# Side-chain replacements in a nanobody against a cupin barrel protein

The target was a Cupin 2 conserved barrel domain-containing protein from Alteromonadales.

Target sequence: MPCNQLNKGLGRFGIKYLAVLLAMFVSVSGAKPKLGSKEILLDNDKVQIVRLSYPVGTESGMHKLDYANRAVYFVKGGKLELVYADPQKASMVLVVEDGAASLQLAVEHNVKNIGDTEIVIIETEIK

Starting nanobody, numbered sequentially along the chain: DVQLQASGGGSVQAGGSLRLSCVASQNILNFYETGWYRQVPGSQRERVALIGAFARLIAGSVEGRFTISRDNAKNSIYLQMNNLKPEDSAVYYCRAKFGGPYWGQGTQVTVSS

Computed backbone of the complex, before any changes:
């Protein structure tokens, strides 16, 4: 192992920080939800930091977060619907301005951009 | 210590409107979270609408019908409730959070079909 552990040359195993290409998530059932994108900015033993981009009409897809807490910062705010996997839990509509910050607990949900502008979030997941 | 006085409840037929008001004893609207919860007998209080400096959160079941607002000059938050339905019947509580939570007295909303 080179002494500069940060080098990209160890790429098979030594890349701790990975810029993950934006990916669209497609539903298996043949439905075509328009998915936002996720770019990994930092991923280490303690945290993962991502940039999430939700163009108008896009959503995250239903997902489960296994870790306790997430900190979120809205680079671009907007109007979101939070739809929970638990059918007993009513959805919530969030209207948020640029610069808002929040700490969120791990919950399985789908986040939908129901507004008329792109939403951009920096999210730190605490492992 | 923060005191919250809620008012504006009453009885109305389905399709009607009511406006709830909550007046704070201090300049509480500079704090990070204020809003409205509701409770039917036998259930836990549920969030209806919250307002902060940079965000509003509203229950999906009332989105488009209920609007939360505040007036900092009057130390007040409001819940405008339009197109009321019988399932909106509940005791409504205002709440402010600064460290610990502070609750107002409930105000009854009754919607008849």

All structures and effects on binding here are a prediction model's best estimates, and none was measured.

## Step 1: R56T

In the binder's CDR2, R56 made a backbone hydrogen bond with target V95 and rested against that valine. Given R56T, the model expected diminished binding, so the starting design remained the baseline. T56 kept the hydrogen bond but lost the packing, probably because threonine lacks the long aliphatic stem that let arginine reach V95.

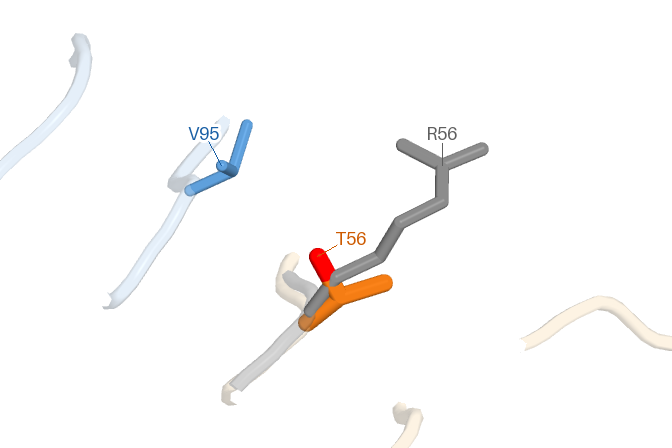
R56T beside target V95, with the old side chain in gray, the new one in orange and the target in blue. Dashes in these pictures mark polar contacts in a single prediction; only those that persist from model to model count as bonds in the text.

## Step 2: R56N and I58V

R56N was paired with a replacement at binder I58, which lay against target V93 and hydrogen-bonded to its backbone. The variant's predicted grip on the target loosened greatly, and neither edit was kept. The model could not place it reliably. Both replacements shortened side chains that had covered target valines, but their separate costs were unknown.

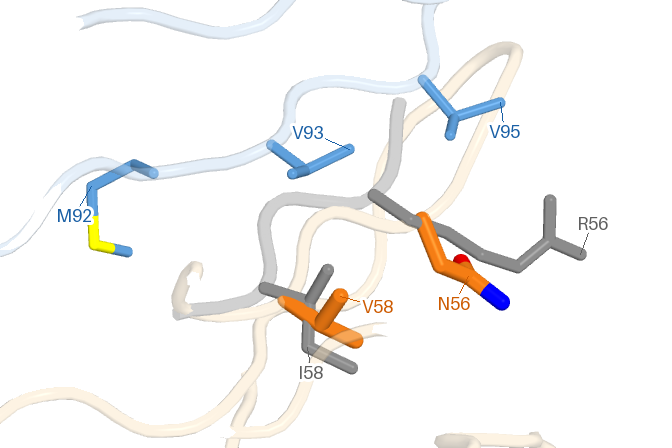
R56N and I58V laid onto the baseline pose, with target M92, V93 and V95.

## Step 3: L57Y

Binder L57, also in CDR2, sat against target M92 and L94. The predicted consequence of L57Y for complex formation was a large loss, and leucine stayed. No dependable binding position emerged. A rigid tyrosine ring may have been too bulky for the space beside those two hydrophobic residues.

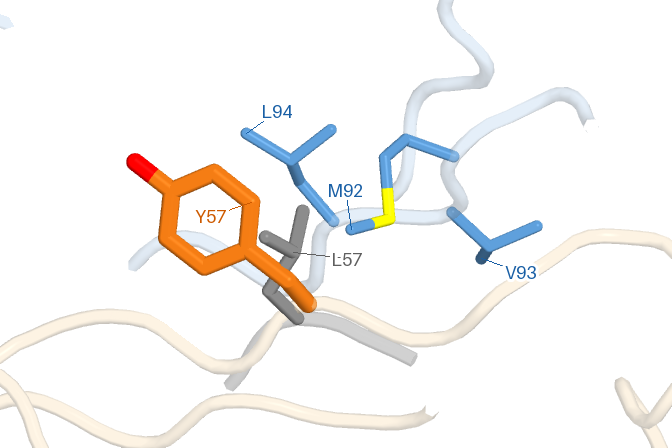
L57Y with target M92, V93 and L94.

## Step 4: A55I and R56T

Binder A55 touched target V96, and its replacement came together with R56T at the V95 contact. With this pair, predicted binding went down, leaving the baseline unchanged. I55 reached target L94 and A100 as well as V96, while T56 again kept only its backbone bond. R56T had already been unfavorable alone, so the wider isoleucine contact evidently failed to make up for it.

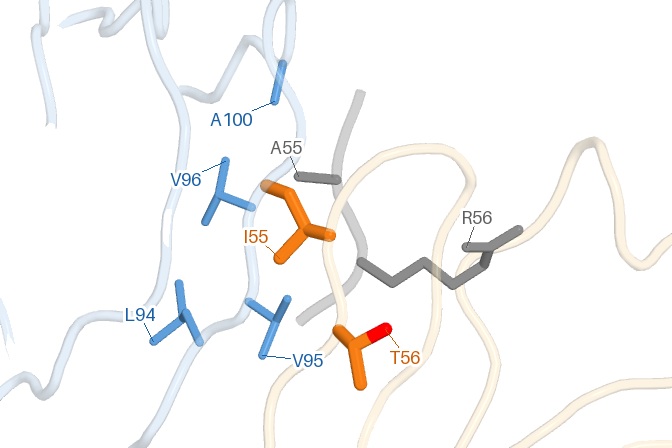
A55I and R56T with target L94, V95, V96 and A100.

## Step 5: F54K

Binder F54, in CDR2, formed a backbone hydrogen bond with target E97 and leaned on E97 and A100. Given F54K, the model expected improved binding, and this variant became the baseline.

K54 preserved those contacts and added target G99, although binder R47, in the framework, lost touch with target M92. A flexible, positive side chain plausibly suited the acidic turn formed by target E97 and D98 better than a phenyl ring did. No salt bridge appeared there, so the role of charge remained an inference.

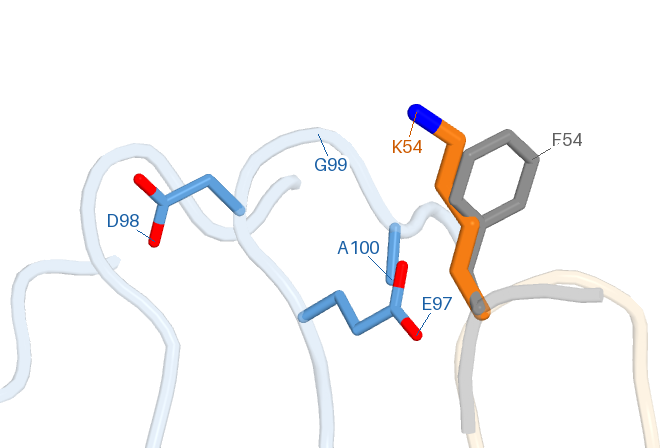
F54K with target E97, D98, G99 and A100.

## Step 6: A53D and A55P

Binder A53 had no lasting contact with the target, while A55 met target V96. The modelled grip of the A53D and A55P variant loosened sharply, and it was set aside.

D53 made no stable contact either, and P55 only grazed target L94, V95 and A101. Binder K54 lost both its hydrogen bond and its packing with target E97. Proline may have distorted the neighboring backbone, or aspartate may have been unwelcome near the acidic turn; the step could not distinguish these.

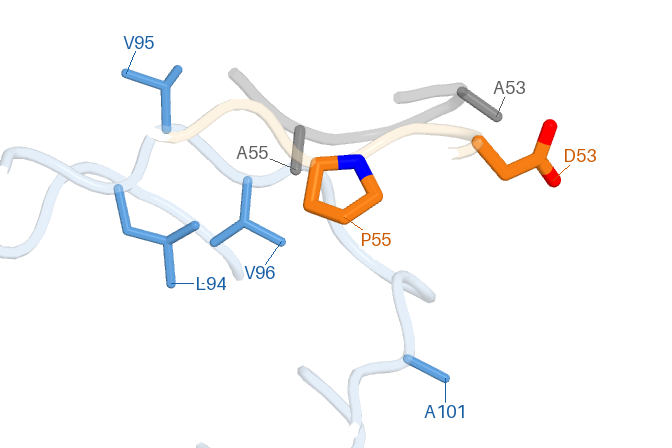
A55P and A53D with target L94, V95, V96 and A101.

## Step 7: I58Y and F98A

In this baseline, binder I58 held a backbone hydrogen bond with target V93, and binder F98, in CDR3, had no consistent target contact. For complex formation, I58Y with F98A brought a predicted gain. Both were carried forward alongside K54.

Y58 retained the bond and packed against target V95, while A98 made no steady contact. Binder R47 regained target M92 as binder A59 lost it. The ring may have offered a useful surface along the target strand, but an indirect effect of F98A was also possible, so neither edit could take the credit alone.

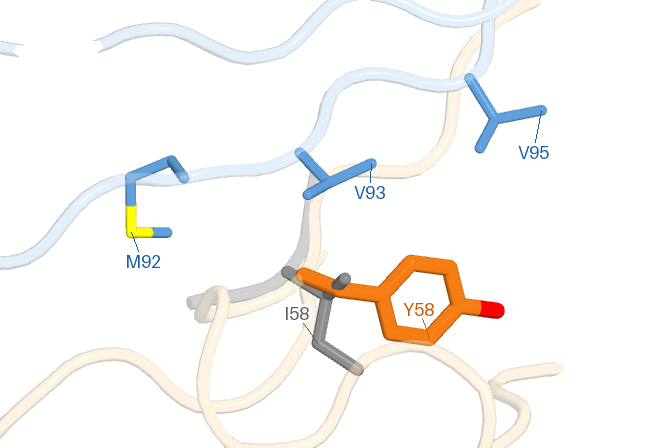
I58Y with target M92, V93 and V95.

## Step 8: K54Y and Y58L

Binder K54 contacted target E97, G99 and A100, and Y58 lay against target V95. With K54Y and Y58L, predicted binding dropped, and the step 7 baseline stood. Both backbone bonds survived, but Y54 missed G99 and L58 missed V95, which binder R56 now touched. Losing the positive charge, the ring at 58, or both could have accounted for the decline.

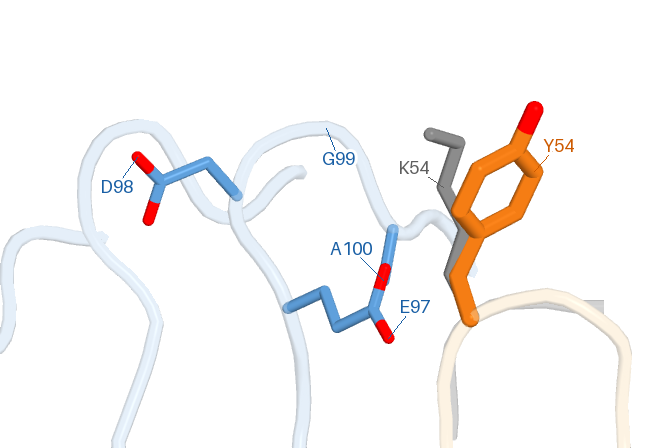
K54Y with target E97, D98, G99 and A100.

## Step 9: K54V and Y58W

The same binder residues, K54 at the target's acidic turn and Y58 beside target V95, were replaced differently. Given K54V and Y58W, the model expected greatly diminished binding, and the pair was discarded.

V54 lost target G99, W58 packed against both V93 and V95, and the binder shifted on the target, though both backbone bonds persisted. Tryptophan's larger ring may have forced that movement, with valine's lack of charge and reach a possible second cost.

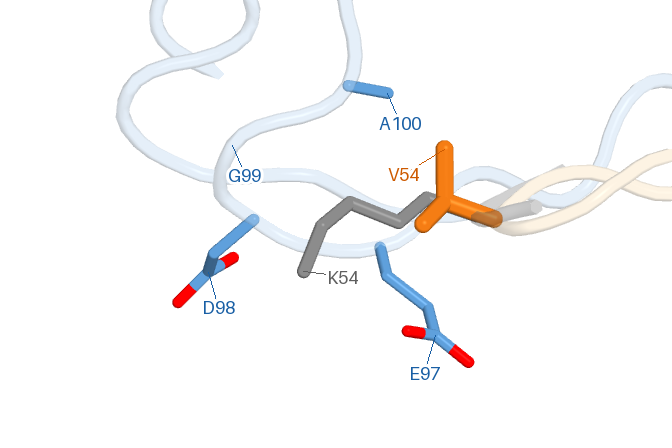
K54V with target E97, D98, G99 and A100.

## Step 10: L57I and Y58E

Binder L57 covered target M92 and L94, while Y58 bonded to V93 and touched V95. The computed grip of the L57I and Y58E variant slackened severely, so the baseline held. The prediction settled on no trustworthy arrangement. Isoleucine branches close to the backbone and glutamate would bring charge beside two valines; either might have disturbed the pairing with the target strand.

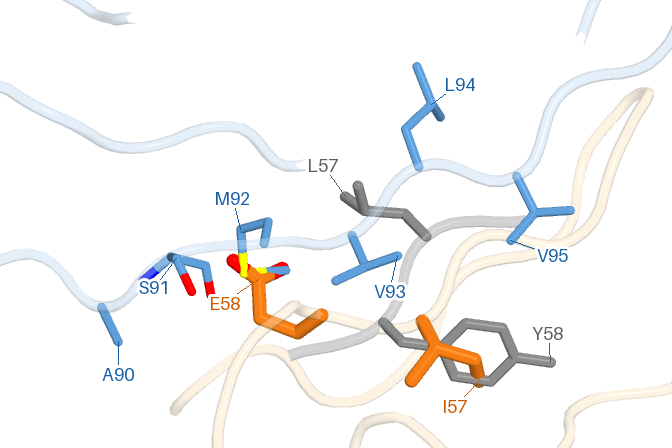
L57I and Y58E laid onto the baseline pose, with target residues A90 through V95.

## Step 11: R56N and Y58R

In the baseline, binder R56 met target V95 only through its backbone bond, and Y58 supplied the packing there. The expected effect of R56N with Y58R on complex formation was a loss, and neither was retained. Both backbone bonds remained, but R58 did not pack against V95. Arginine may have suited this nonpolar surface less well than a ring, while the contacts revealed no cost specific to N56.

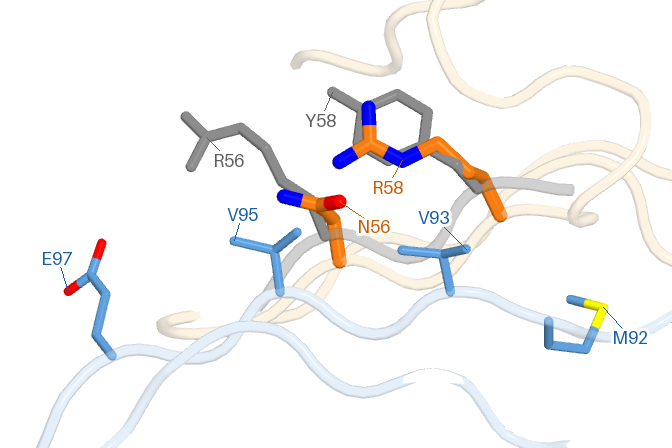
Y58R and R56N with target M92, V93, V95 and E97.

## Step 12: R56K and L57S

These replacements affected binder R56, backbone-bonded to target V95, and L57, which touched target M92 and L94. Predicted binding went down with the pair, and the baseline was kept. K56 preserved the bond and the positive charge, whereas S57 touched only L94. The small polar serine beside a hydrophobic patch seemed the likelier cause, though this step did not isolate it.

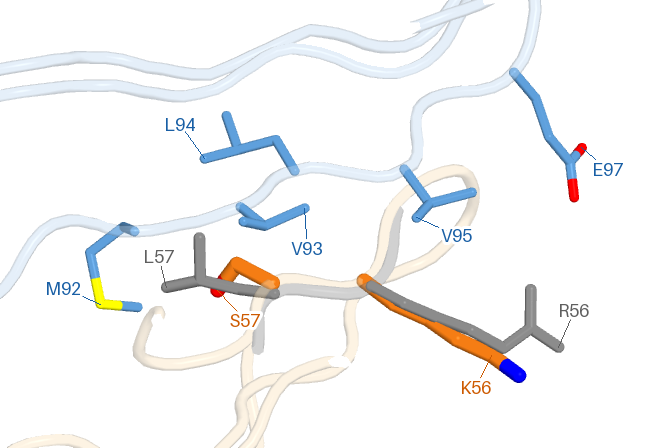
L57S and R56K with target M92, V93, L94, V95 and E97.

## Step 13: L57A and Y58H

Binder L57 spanned target M92 and L94, and Y58 rested on V95. Given L57A and Y58H, the model expected essentially unaltered binding, so the baseline was not replaced.

A57 kept only L94, H58 kept only the backbone bond to V93, and binder R47 came near the like-charged target K89. The contacts did not explain why these changes cost so little. They suggested that neither the leucine's M92 contact nor the tyrosine's V95 contact was indispensable.

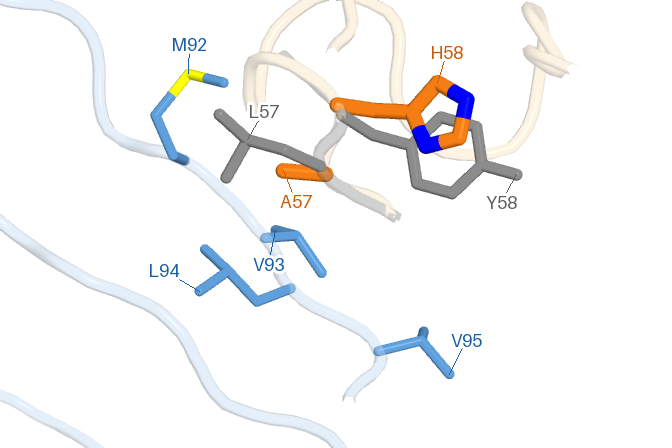
L57A and Y58H with target M92, V93, L94 and V95.

## Step 14: K54Y and Y58K

Here the binder's lysine at the target's E97 turn and its tyrosine beside target V95 traded places. The predicted hold on the target weakened greatly, and the swap was dropped. The model found no convincing way to dock it. Step 8, with the same K54Y but leucine at 58, had suffered less, suggesting that lysine fitted poorly beside the target's valines, at least in this combination.

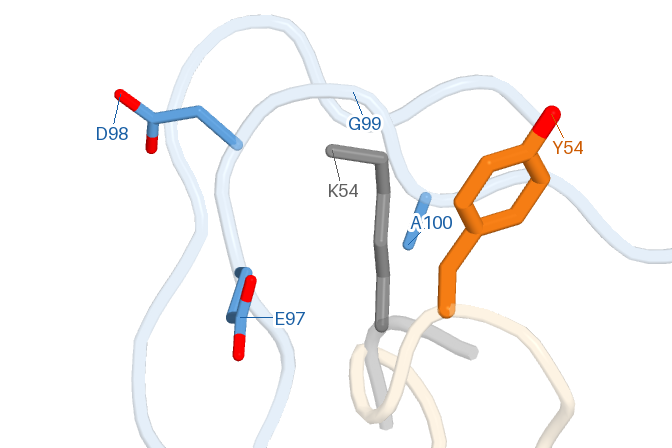
K54Y laid onto the baseline pose, with target E97, D98, G99 and A100.

## Step 15: L57S

Binder L57, the partner of target M92 and L94, was now changed to serine alone. The computed result for complex formation was a loss, and leucine remained.

S57 kept L94 but lost M92, so serine alone could account for the decline in step 12. Alanine had lost the same contact in step 13 without a net penalty, albeit alongside Y58H. Serine's polarity therefore seemed a better explanation than its size.

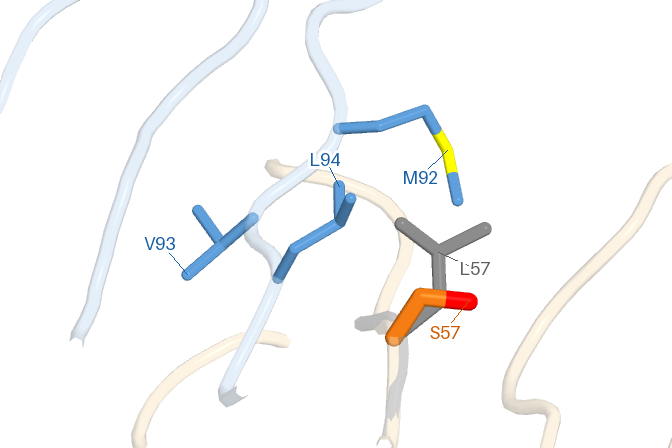
L57S with target M92, V93 and L94.

## Step 16: L57P

Binder L57 faced target M92 and L94 from between two backbone-bonded neighbors, R56 and Y58. With L57P, predicted binding fell steeply, and the baseline stayed. The variant had no reliably modelled position on the target. Proline restricts backbone geometry and lacks an amide hydrogen, so it probably disrupted the extended shape that those neighboring bonds required.

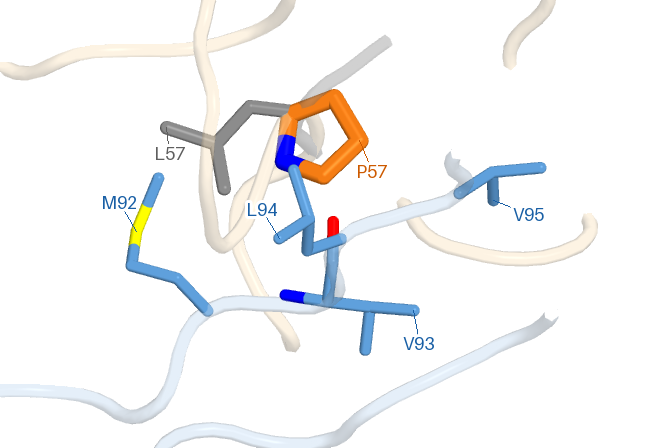
L57P laid onto the baseline pose, with target M92, V93, L94 and V95.

## Step 17: Y58F

Binder Y58 bonded to the backbone of target V93 and packed against V95. Given Y58F, which removed only the hydroxyl, the model expected about the same binding, and tyrosine was retained. F58 kept the backbone bond but no longer packed against V95. Apparently neither the hydroxyl nor that particular contact mattered much, in keeping with the tolerance of histidine in step 13.

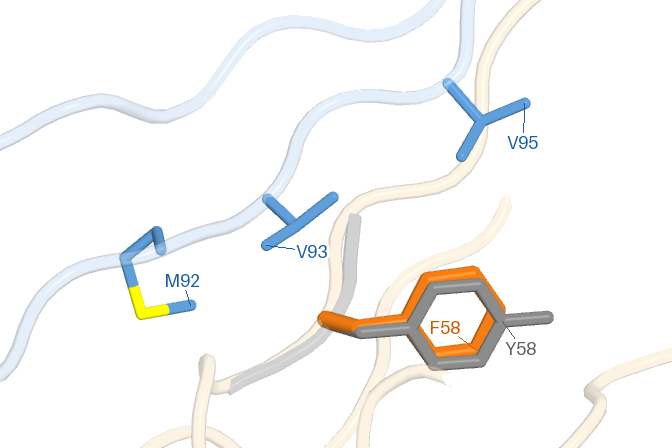
Y58F with target M92, V93 and V95.

## The final design and what the target favored

The best design was the step 7 baseline, carrying F54K, I58Y and F98A. It was predicted to bind far better than the start, with a confidently modelled interface.

Final sequence: DVQLQASGGGSVQAGGSLRLSCVASQNILNFYETGWYRQVPGSQRERVALIGAKARLYAGSVEGRFTISRDNAKNSIYLQMNNLKPEDSAVYYCRAKAGGPYWGQGTQVTVSS

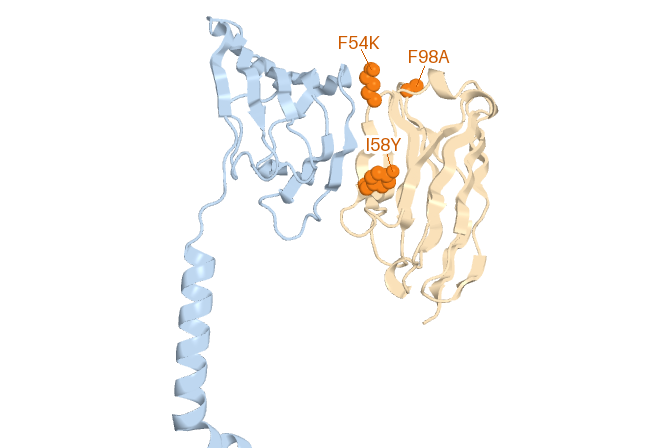
The whole final complex, with the target in pale blue, the binder in pale orange and the side chains that differ from the start as orange spheres.

The predictions favored a binder that ran along the target from S91 to A100. Backbone hydrogen bonds joined binder K54, R56, Y58 and G60 to target E97, V95, V93 and S91, respectively. From the framework, binder R47 packed against target M92, and binder E63 touched target V93 and formed a salt bridge with K79.

Among side chains, the clearest predicted preference was lysine at binder position 54, beside the acidic turn. Alanine sufficed at 55 against target V96, and no replacement bettered arginine at 56. Position 57 favored a modest nonpolar residue facing target M92 and L94: leucine, or possibly alanine. Position 58 favored a single aromatic ring, whether tyrosine, phenylalanine or, in one pairing, histidine.

The predictions argued against threonine at 56 and against tyrosine, serine or proline at 57. They also cautioned against proline at 55 and tryptophan or charged residues at 58, though these appeared only with other replacements. Extra contacts did not guarantee better predicted binding, and the favored side chains were those that suited the local surface while leaving the backbone pairing intact.